Editing a nanobody against a Bacteroidota thioesterase

The target was a thioesterase from Bacteroidota, possibly one domain of a larger protein.

Target sequence: MEKINLKGIFEFRPRYSETDQMGVVYYGNYATYFEVGRVELLRDLGMSYAKMEKCGTMLPVVHLDMDFKAGAKYDQELVLETLIKELPSRKISFYHTLKNKAGKTLVTGKVVLVFVDTKSFKTKQCPDDLKALLLKASSTQL

Starting nanobody: QVQLVESGGGLVQAEGSLRLSCLVSGDLFGSATLGWYRQAPGKQREFVARIAILGATKYADSVRGRFTISKDNSKKTLYLQMGSLQPEDTAVYYCRLLYDKEYWGQGTQVTVSS

Here is the predicted structure of the unmutated complex.
């Protein structure tokens, strides 16, 4: 697969309602943060989920993994880095690193999605226009 | 609940200036990325500027150097200072807050006459 290097940044502070009895962010909420990160990265490239769906492609998740290195806490300033490291084919992979303000890694994860035609529900190749956007953005980010 | 209310739009001559405001109610202002988008008639909504919680800014190429995004945390207000306005800047301008999803204001019309 052709390698690329695209990075998105999403900064946020967890709300109290997102924490559990242990005083840290309930682990299920990290999937939501990852989703915001990848959706925003694609929107910044000009290919929002809504635009893809209007053009006949949906992008269901087929794999999620997470490694929890330290708990995130209510009201901490968090930085989520989202990377695309390879040009997609039938699947696209996102690599997530959640850090605190000091740069300490709290959580890492990987999300894999598959391109699916909205009418037939069959898997398909990444749309050519999305591949072009990814290649263009990768050549201008260093 | 989160509500975003834009103000400050209007009619202005080319090369003029406007300042847009977006008042954010609810508890997400200091916890979320804020930004401005715009939509001209018959066109898709496009990115204008955003500001992250730690203050980092990003601008669309078409507005860089002419527009400035800023925020006032005590007033829970997002601003867009627009200078050197041109007729192609004519659009409805929308405030956006990004947290667990996108939250949008109703928009404010900016019209730049030549």
């Amino acid at each position: 697969m052709e390698k690329i290097n695209l990075k998105g940044i999403f900064e946020f502070r967890p709300r109290y309602s997102e924490t559990d009895q242990m005083g840290v962010v309930y682990y299920g909420n990290y999937a939501t943060y990852f989703e915001v990160g990848r959706v925003e990265l694609l929107r910044d490239l000009g290919m929002s989920y809504a635009k893809m769906e209007k053009c006949g492609t949906m992008l269901p998740v087929v794999h999620l993994d997470m490694d929890f290195k330290a708990g995130a806490k209510y009201d901490q300033e968090l930085v989520l880095e989202t990377l695309i490291k390879e040009l997609p084919s039938r699947k696209i992979s996102f690599y997530h690193t959640l850090k605190n303000k000091a740069g300490k890694t709290l959580v890492t994860g990987k999300v894999v999605l598959v391109f699916v035609d909205t009418k037939s529900f069959k898997t398909k190749q990444c749309p050519d226009d999305l591949k072009a956007l990814l290649l263009k953005a990768s050549s201008t980010q260093l | 609940q989160v509500q975003l209310v834009e103000s400050g739009g209007g009619l202005v001559q080319a090369e003029g200036s406007l300042r847009l405001s977006c008042l954010v109610s609810g508890d997400l202002f200091g916890s979320a990325t804020l930004g401005w988008y715009r939509q001209a008639p018959g066109k898709q909504r496009e990115f204008v500027a955003r500001i992250a919680i730690l203050g980092a800014t990003k601008y669309a190429d078409s507005v860089r150097g002419r527009f400035t995004i800023s925020k006032d945390n005590s007033k829970k207000t997002l601003y867009l200072q627009m200078g050197s306005l041109q007729p192609e800047d004519t659009a409805v301008y929308y405030c956006r807050l990004l947290y667990d999803k996108e939250y949008w204001g109703q928009g404010t019309q900016v019209t730049v006459s030549s």

The site on the target combined a strand (F10 to F12), the following loop (R13 to R15), nearby E18 and E77, and a helical face bearing V36, E40, R43 and D44. Numbering runs sequentially along each chain and follows no antibody scheme. Nothing was measured; all structures and outcomes were computed. Each design was made from, and compared with, the best so far, called the reference.

1. The first edit was Y99->Q, in CDR3. Against the target, this form was predicted to perform far worse than the reference. The tyrosine had packed against target F12, R15 and E18, hydrogen bonding to E18 and to the backbone of R13 and R15. Glutamine is shorter and has no ring, so it probably could not do both jobs, although the variant gave no reliable pose to inspect.

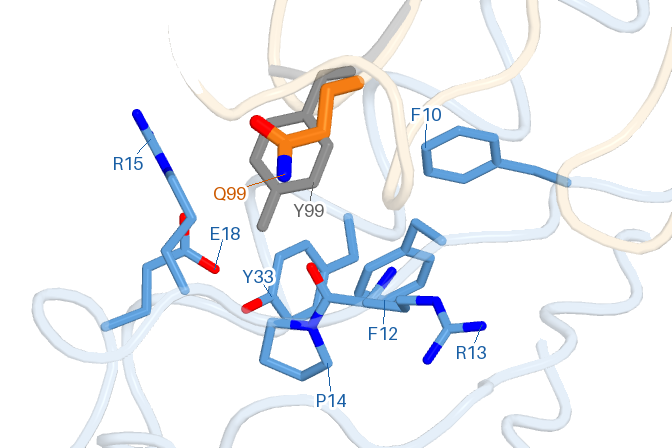
Y99->Q laid onto the earlier pose, with the old side chain gray, the new one orange, and target residues including F12, R13, R15 and E18 blue. Here and below, any dashes link polar atoms that lie close in one sampled model; the text follows the consensus of the predictions, so the two can differ.

2. Under D27->F in CDR1 and L54->P in CDR2, modelled affinity went down sharply. D27 had only grazed target R15, whereas L54 lay against target E11 and E77 and made a backbone hydrogen bond to E11. Proline lacks an amide hydrogen and might have disrupted that bond, but the complex could not be placed with confidence, and neither edit was tested alone.

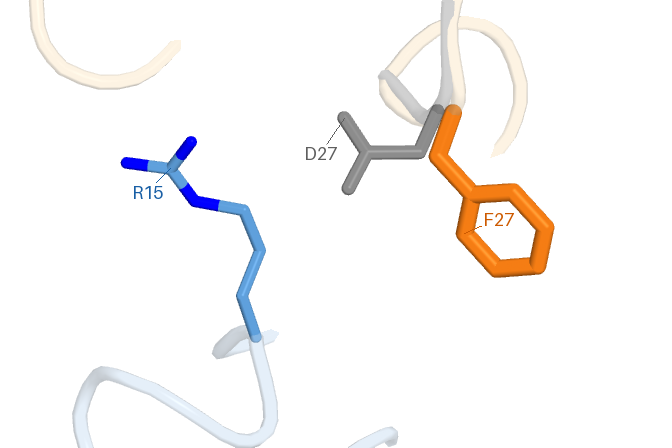
D27->F laid onto the earlier pose, beside target R15.

3. The predicted consequence of L54->V in CDR2 with L98->K in CDR3 was greatly weakened binding, without a dependable pose. L98 had rested on target F10, V36 and E40, a partly hydrophobic patch where burying a lysine could be costly. Valine may also have fallen short of the contacts L54 made with target E11 and E77. Either edit could have been responsible.

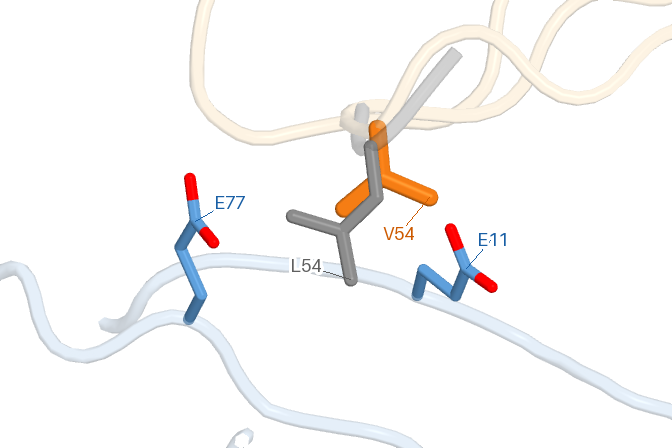
L54->V with target E11 and E77.

4. Consider L28->I and T33->E, both in CDR1. Relative to the reference, computed affinity was much lower, and no convincing complex emerged. L28 had packed against target R15, while T33 sat just within reach of target F10 and E11. A carboxylate so near E11 may have been repelled, though the altered branching at binder position 28 could also have mattered.

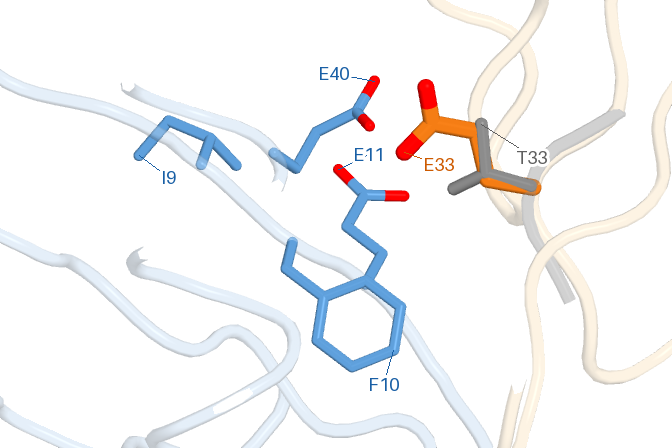
T33->E laid onto the earlier pose, among target I9, F10, E11 and E40.

5. The S31->N form, edited in CDR1, was predicted to perform on a par with the reference. Both residues made a backbone-to-backbone hydrogen bond with target R13. Asparagine exchanged serine's packing on R13 for a further hydrogen bond to its backbone, apparently an even trade. The starting nanobody remained the reference.

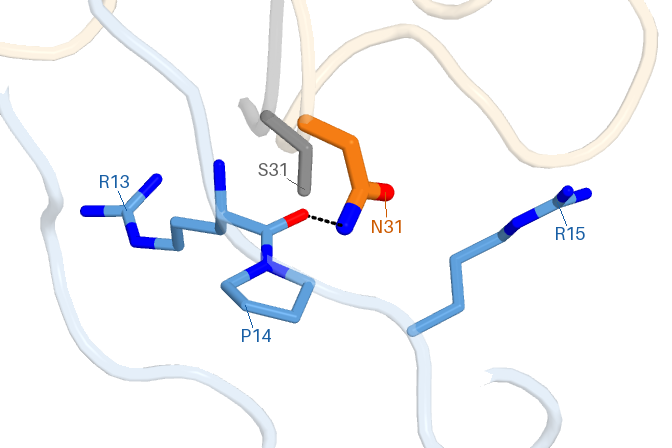
S31->N beside target R13, P14 and R15.

6. Under G30->R in CDR1, predicted affinity went up, and this design became the reference. The backbone hydrogen bond to target R13 survived, but the new side chain brought a positive charge close to that same arginine. That would ordinarily be unfavorable, so these contacts did not explain the gain.

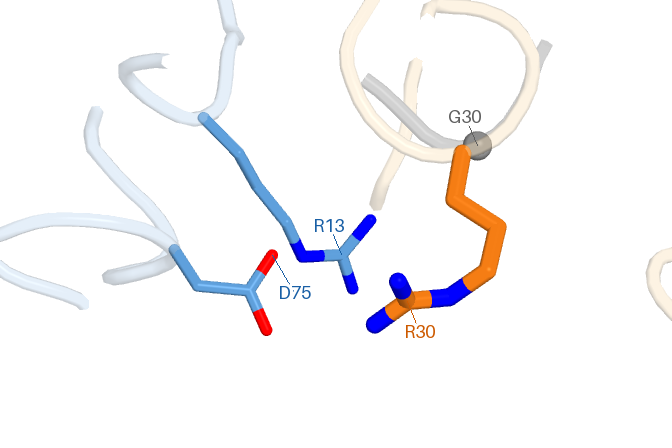
G30->R with target R13 and D75.

7. The modelled consequence of Y99->R in CDR3 was weakened binding. Arginine still packed against target F12 and R15 and bonded to the R13 backbone, and it formed a salt bridge with E18. However, it gave up tyrosine's packing on target R13 and E18 and the hydrogen bond to the R15 backbone, while binder D100 lost its salt bridge to R15. Complementary charge seemed a poor exchange for the fit of the phenol ring.

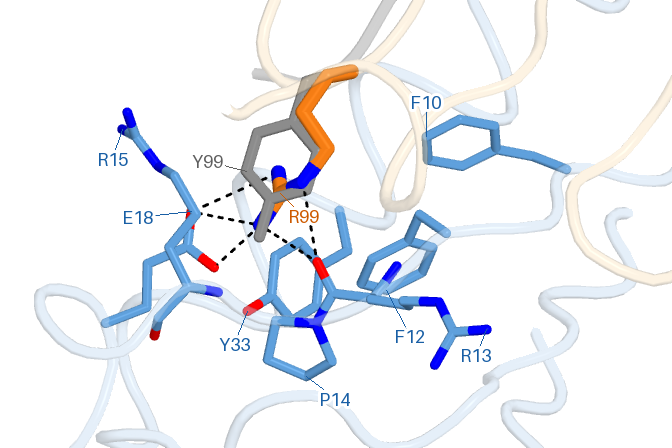
Y99->R among target F12, R13, R15 and E18.

8. Next came L98->M in CDR3. Relative to the reference, expected affinity was lowered. Methionine stayed against target V36 and E40 but left F10 for V39. Elsewhere, binder Y37 gained packing on target R43, while binder R50 lost its salt bridge to target E40 and binder I53 its backbone hydrogen bond to target E11. The branched leucine probably seated the interface better than the longer, flexible methionine.

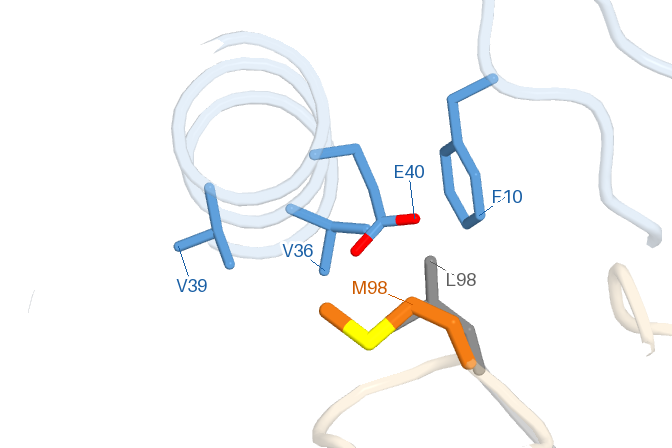
L98->M with target F10, V36, V39 and E40.

9. Y99->Q was tried again, now with R30 in the binder. This form was predicted to perform far worse than the reference, once more without a trustworthy pose. R30 evidently could not make up for the tyrosine's packing and hydrogen bonds around target F12, R13, R15 and E18.

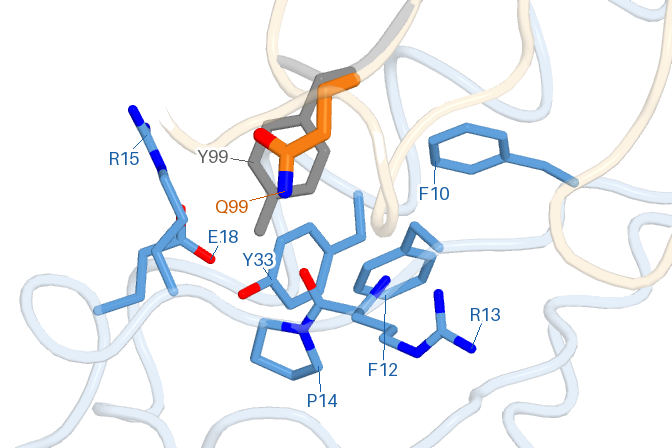
Y99->Q laid onto the earlier pose, near target F12, R13, R15 and E18.

10. Under S31->N in CDR1 and A52->G in CDR2, computed affinity went up, and both edits entered the reference. N31 added a hydrogen bond to the target R13 backbone while retaining packing there, and G52 only brushed target E11, where alanine had packed. Binder T33, Y37 and L54 gained packing on target F10, R43 and K101, respectively. Binder Y99 lost its packing on target R13, and D100 its salt bridge to target R15. Removing the methyl group may have let the loops resettle, since S31->N had been neutral on an earlier background, but A52->G was never tested alone.

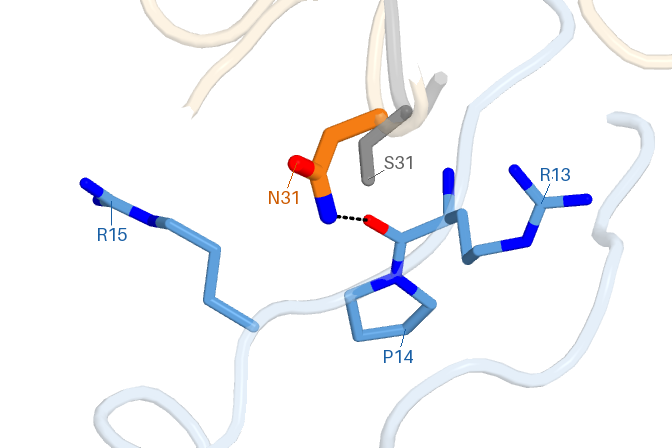
S31->N with target R13, P14 and R15.

11. The predicted consequence of R96->H in CDR3 was severely weakened binding, with no well-defined complex. R96 had formed a salt bridge with target E40, despite lying near target R43. Histidine, shorter and mostly neutral, probably could not maintain that pairing.

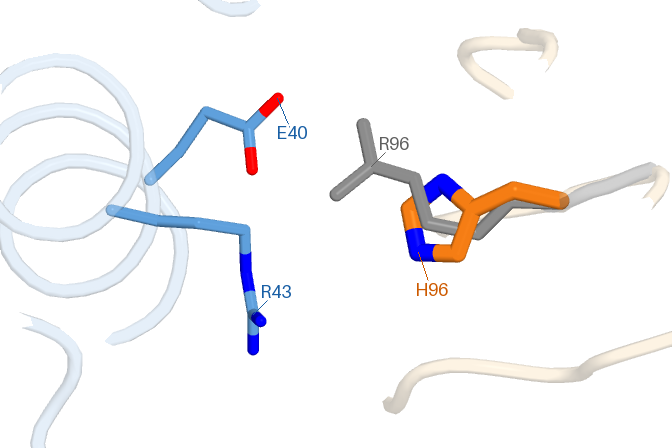
R96->H laid onto the earlier pose, beside target E40 and R43.

12. Consider N31->V in CDR1 with R50->Y in CDR2. Modelled affinity fell far below that of the reference, and the nanobody's placement became uncertain. N31 had hydrogen bonded to the target R13 backbone, and R50 had formed salt bridges with target E40 and D44. Valine has no polar side chain and tyrosine no positive charge, so either loss could have contributed.

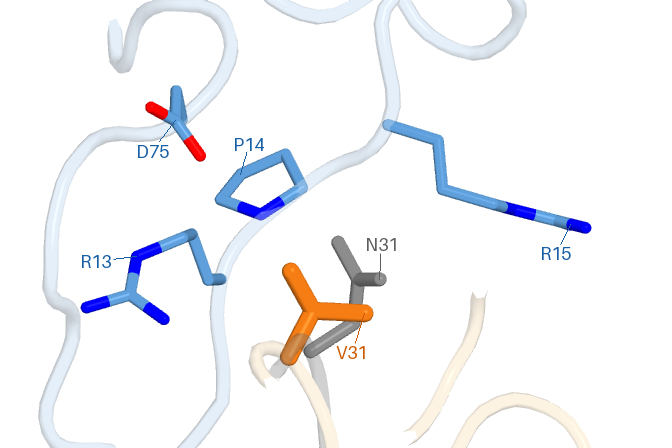
N31->V laid onto the earlier pose, near target R13, P14, R15 and D75.

13. The form carrying T33->L in CDR1 and Y99->H in CDR3 was predicted to perform far worse than the reference. L33 still touched target F10 but lost threonine's hydrogen bond to the E11 backbone. H99 held on to target E18 but lost the contacts with F12 and R15, and binder L54 came off target K101. New bonds from binder N31 to the target P14 backbone and from binder D100 to target R15 apparently did not compensate. The effects of the two edits could not be separated.

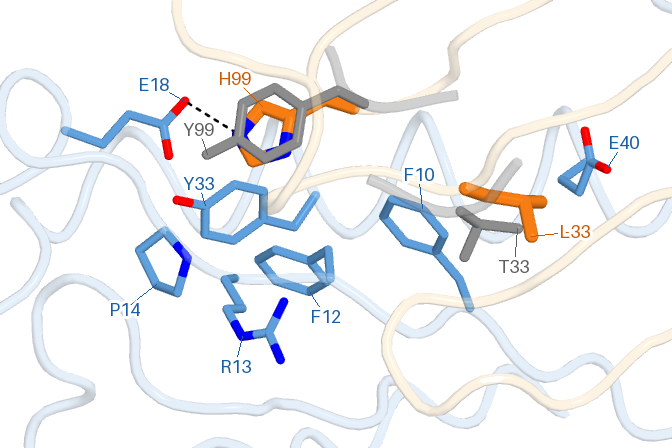
Y99->H and T33->L among target F10, F12, R13, P14 and E18.

14. Under I53->V in CDR2, predicted affinity went up, giving a new reference. Valine kept the backbone hydrogen bond to target E11 and the same packing on E11, F12, R13 and E77. The smaller side chain may have fitted more comfortably, but the contacts themselves offered no explanation.

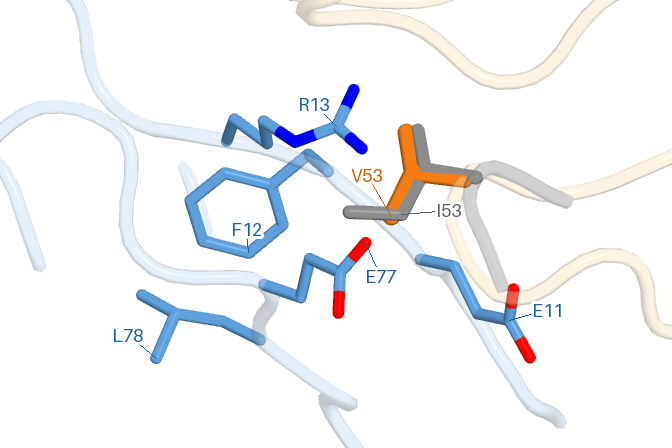
I53->V with target E11, F12, R13, E77 and L78.

15. The computed consequence of D100->T in CDR3 was preserved binding, and the reference was unchanged. Aspartate had made only glancing contact with target R15, T32 and V36. Threonine packed against target T32 and Y33, but binder R50 lost its salt bridge to target E40, perhaps cancelling the benefit.

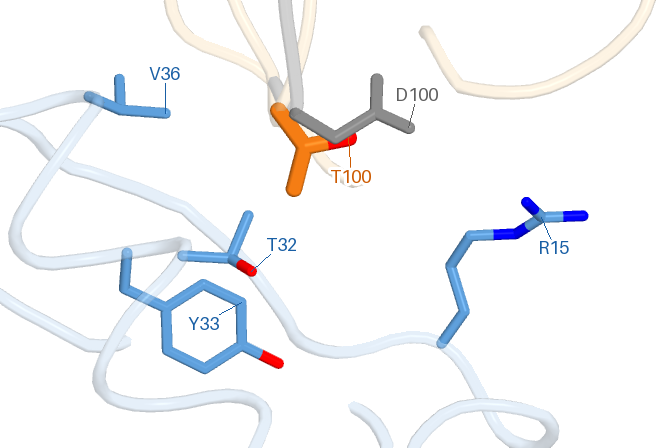
D100->T with target R15, T32, Y33 and V36.

Design 14 was the best overall, carrying G30->R, S31->N, A52->G and I53->V. It was predicted to bind far better than the starting nanobody, with a confidently modelled interface. In that complex binder K58 paired with target D44, and binder R30 with target D75, a possible clue to the earlier benefit of G30->R.

Final nanobody: QVQLVESGGGLVQAEGSLRLSCLVSGDLFRNATLGWYRQAPGKQREFVARIGVLGATKYADSVRGRFTISKDNSKKTLYLQMGSLQPEDTAVYYCRLLYDKEYWGQGTQVTVSS

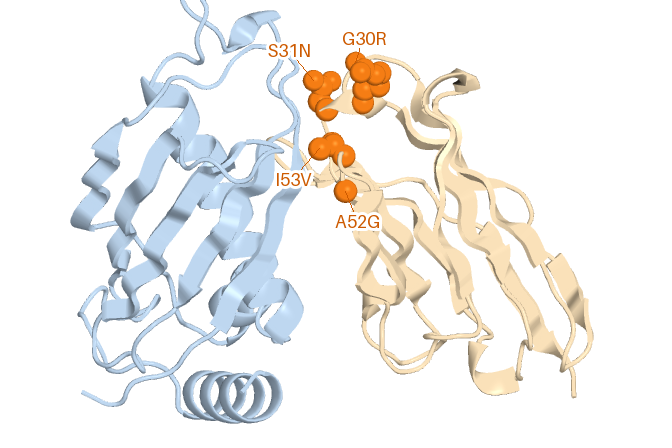
The whole final complex, with the target pale blue, the binder pale orange, and side chains that differ from the start as orange spheres.

The predictions favored a binder that follows the target's E11 to R15 segment with backbone hydrogen bonds from CDR1 and CDR2. The preferred combination there was R30, N31, T33, G52, V53 and L54, though not every member was tested separately. In CDR3, they favored tyrosine at 99, combining ring packing with hydrogen bonds around target F12, R15 and E18, and leucine at 98 against target F10 and V36. Arginines at binder positions 50 and 96 suited the target's acidic E40 and D44, while position 100 accepted aspartate or threonine. The predictions argued against glutamine or arginine at 99, methionine at 98 and histidine at 96. Proline at 54, lysine at 98, tyrosine at 50, histidine at 99 and replacements for T33 also looked unfavorable, but that evidence came only from paired edits.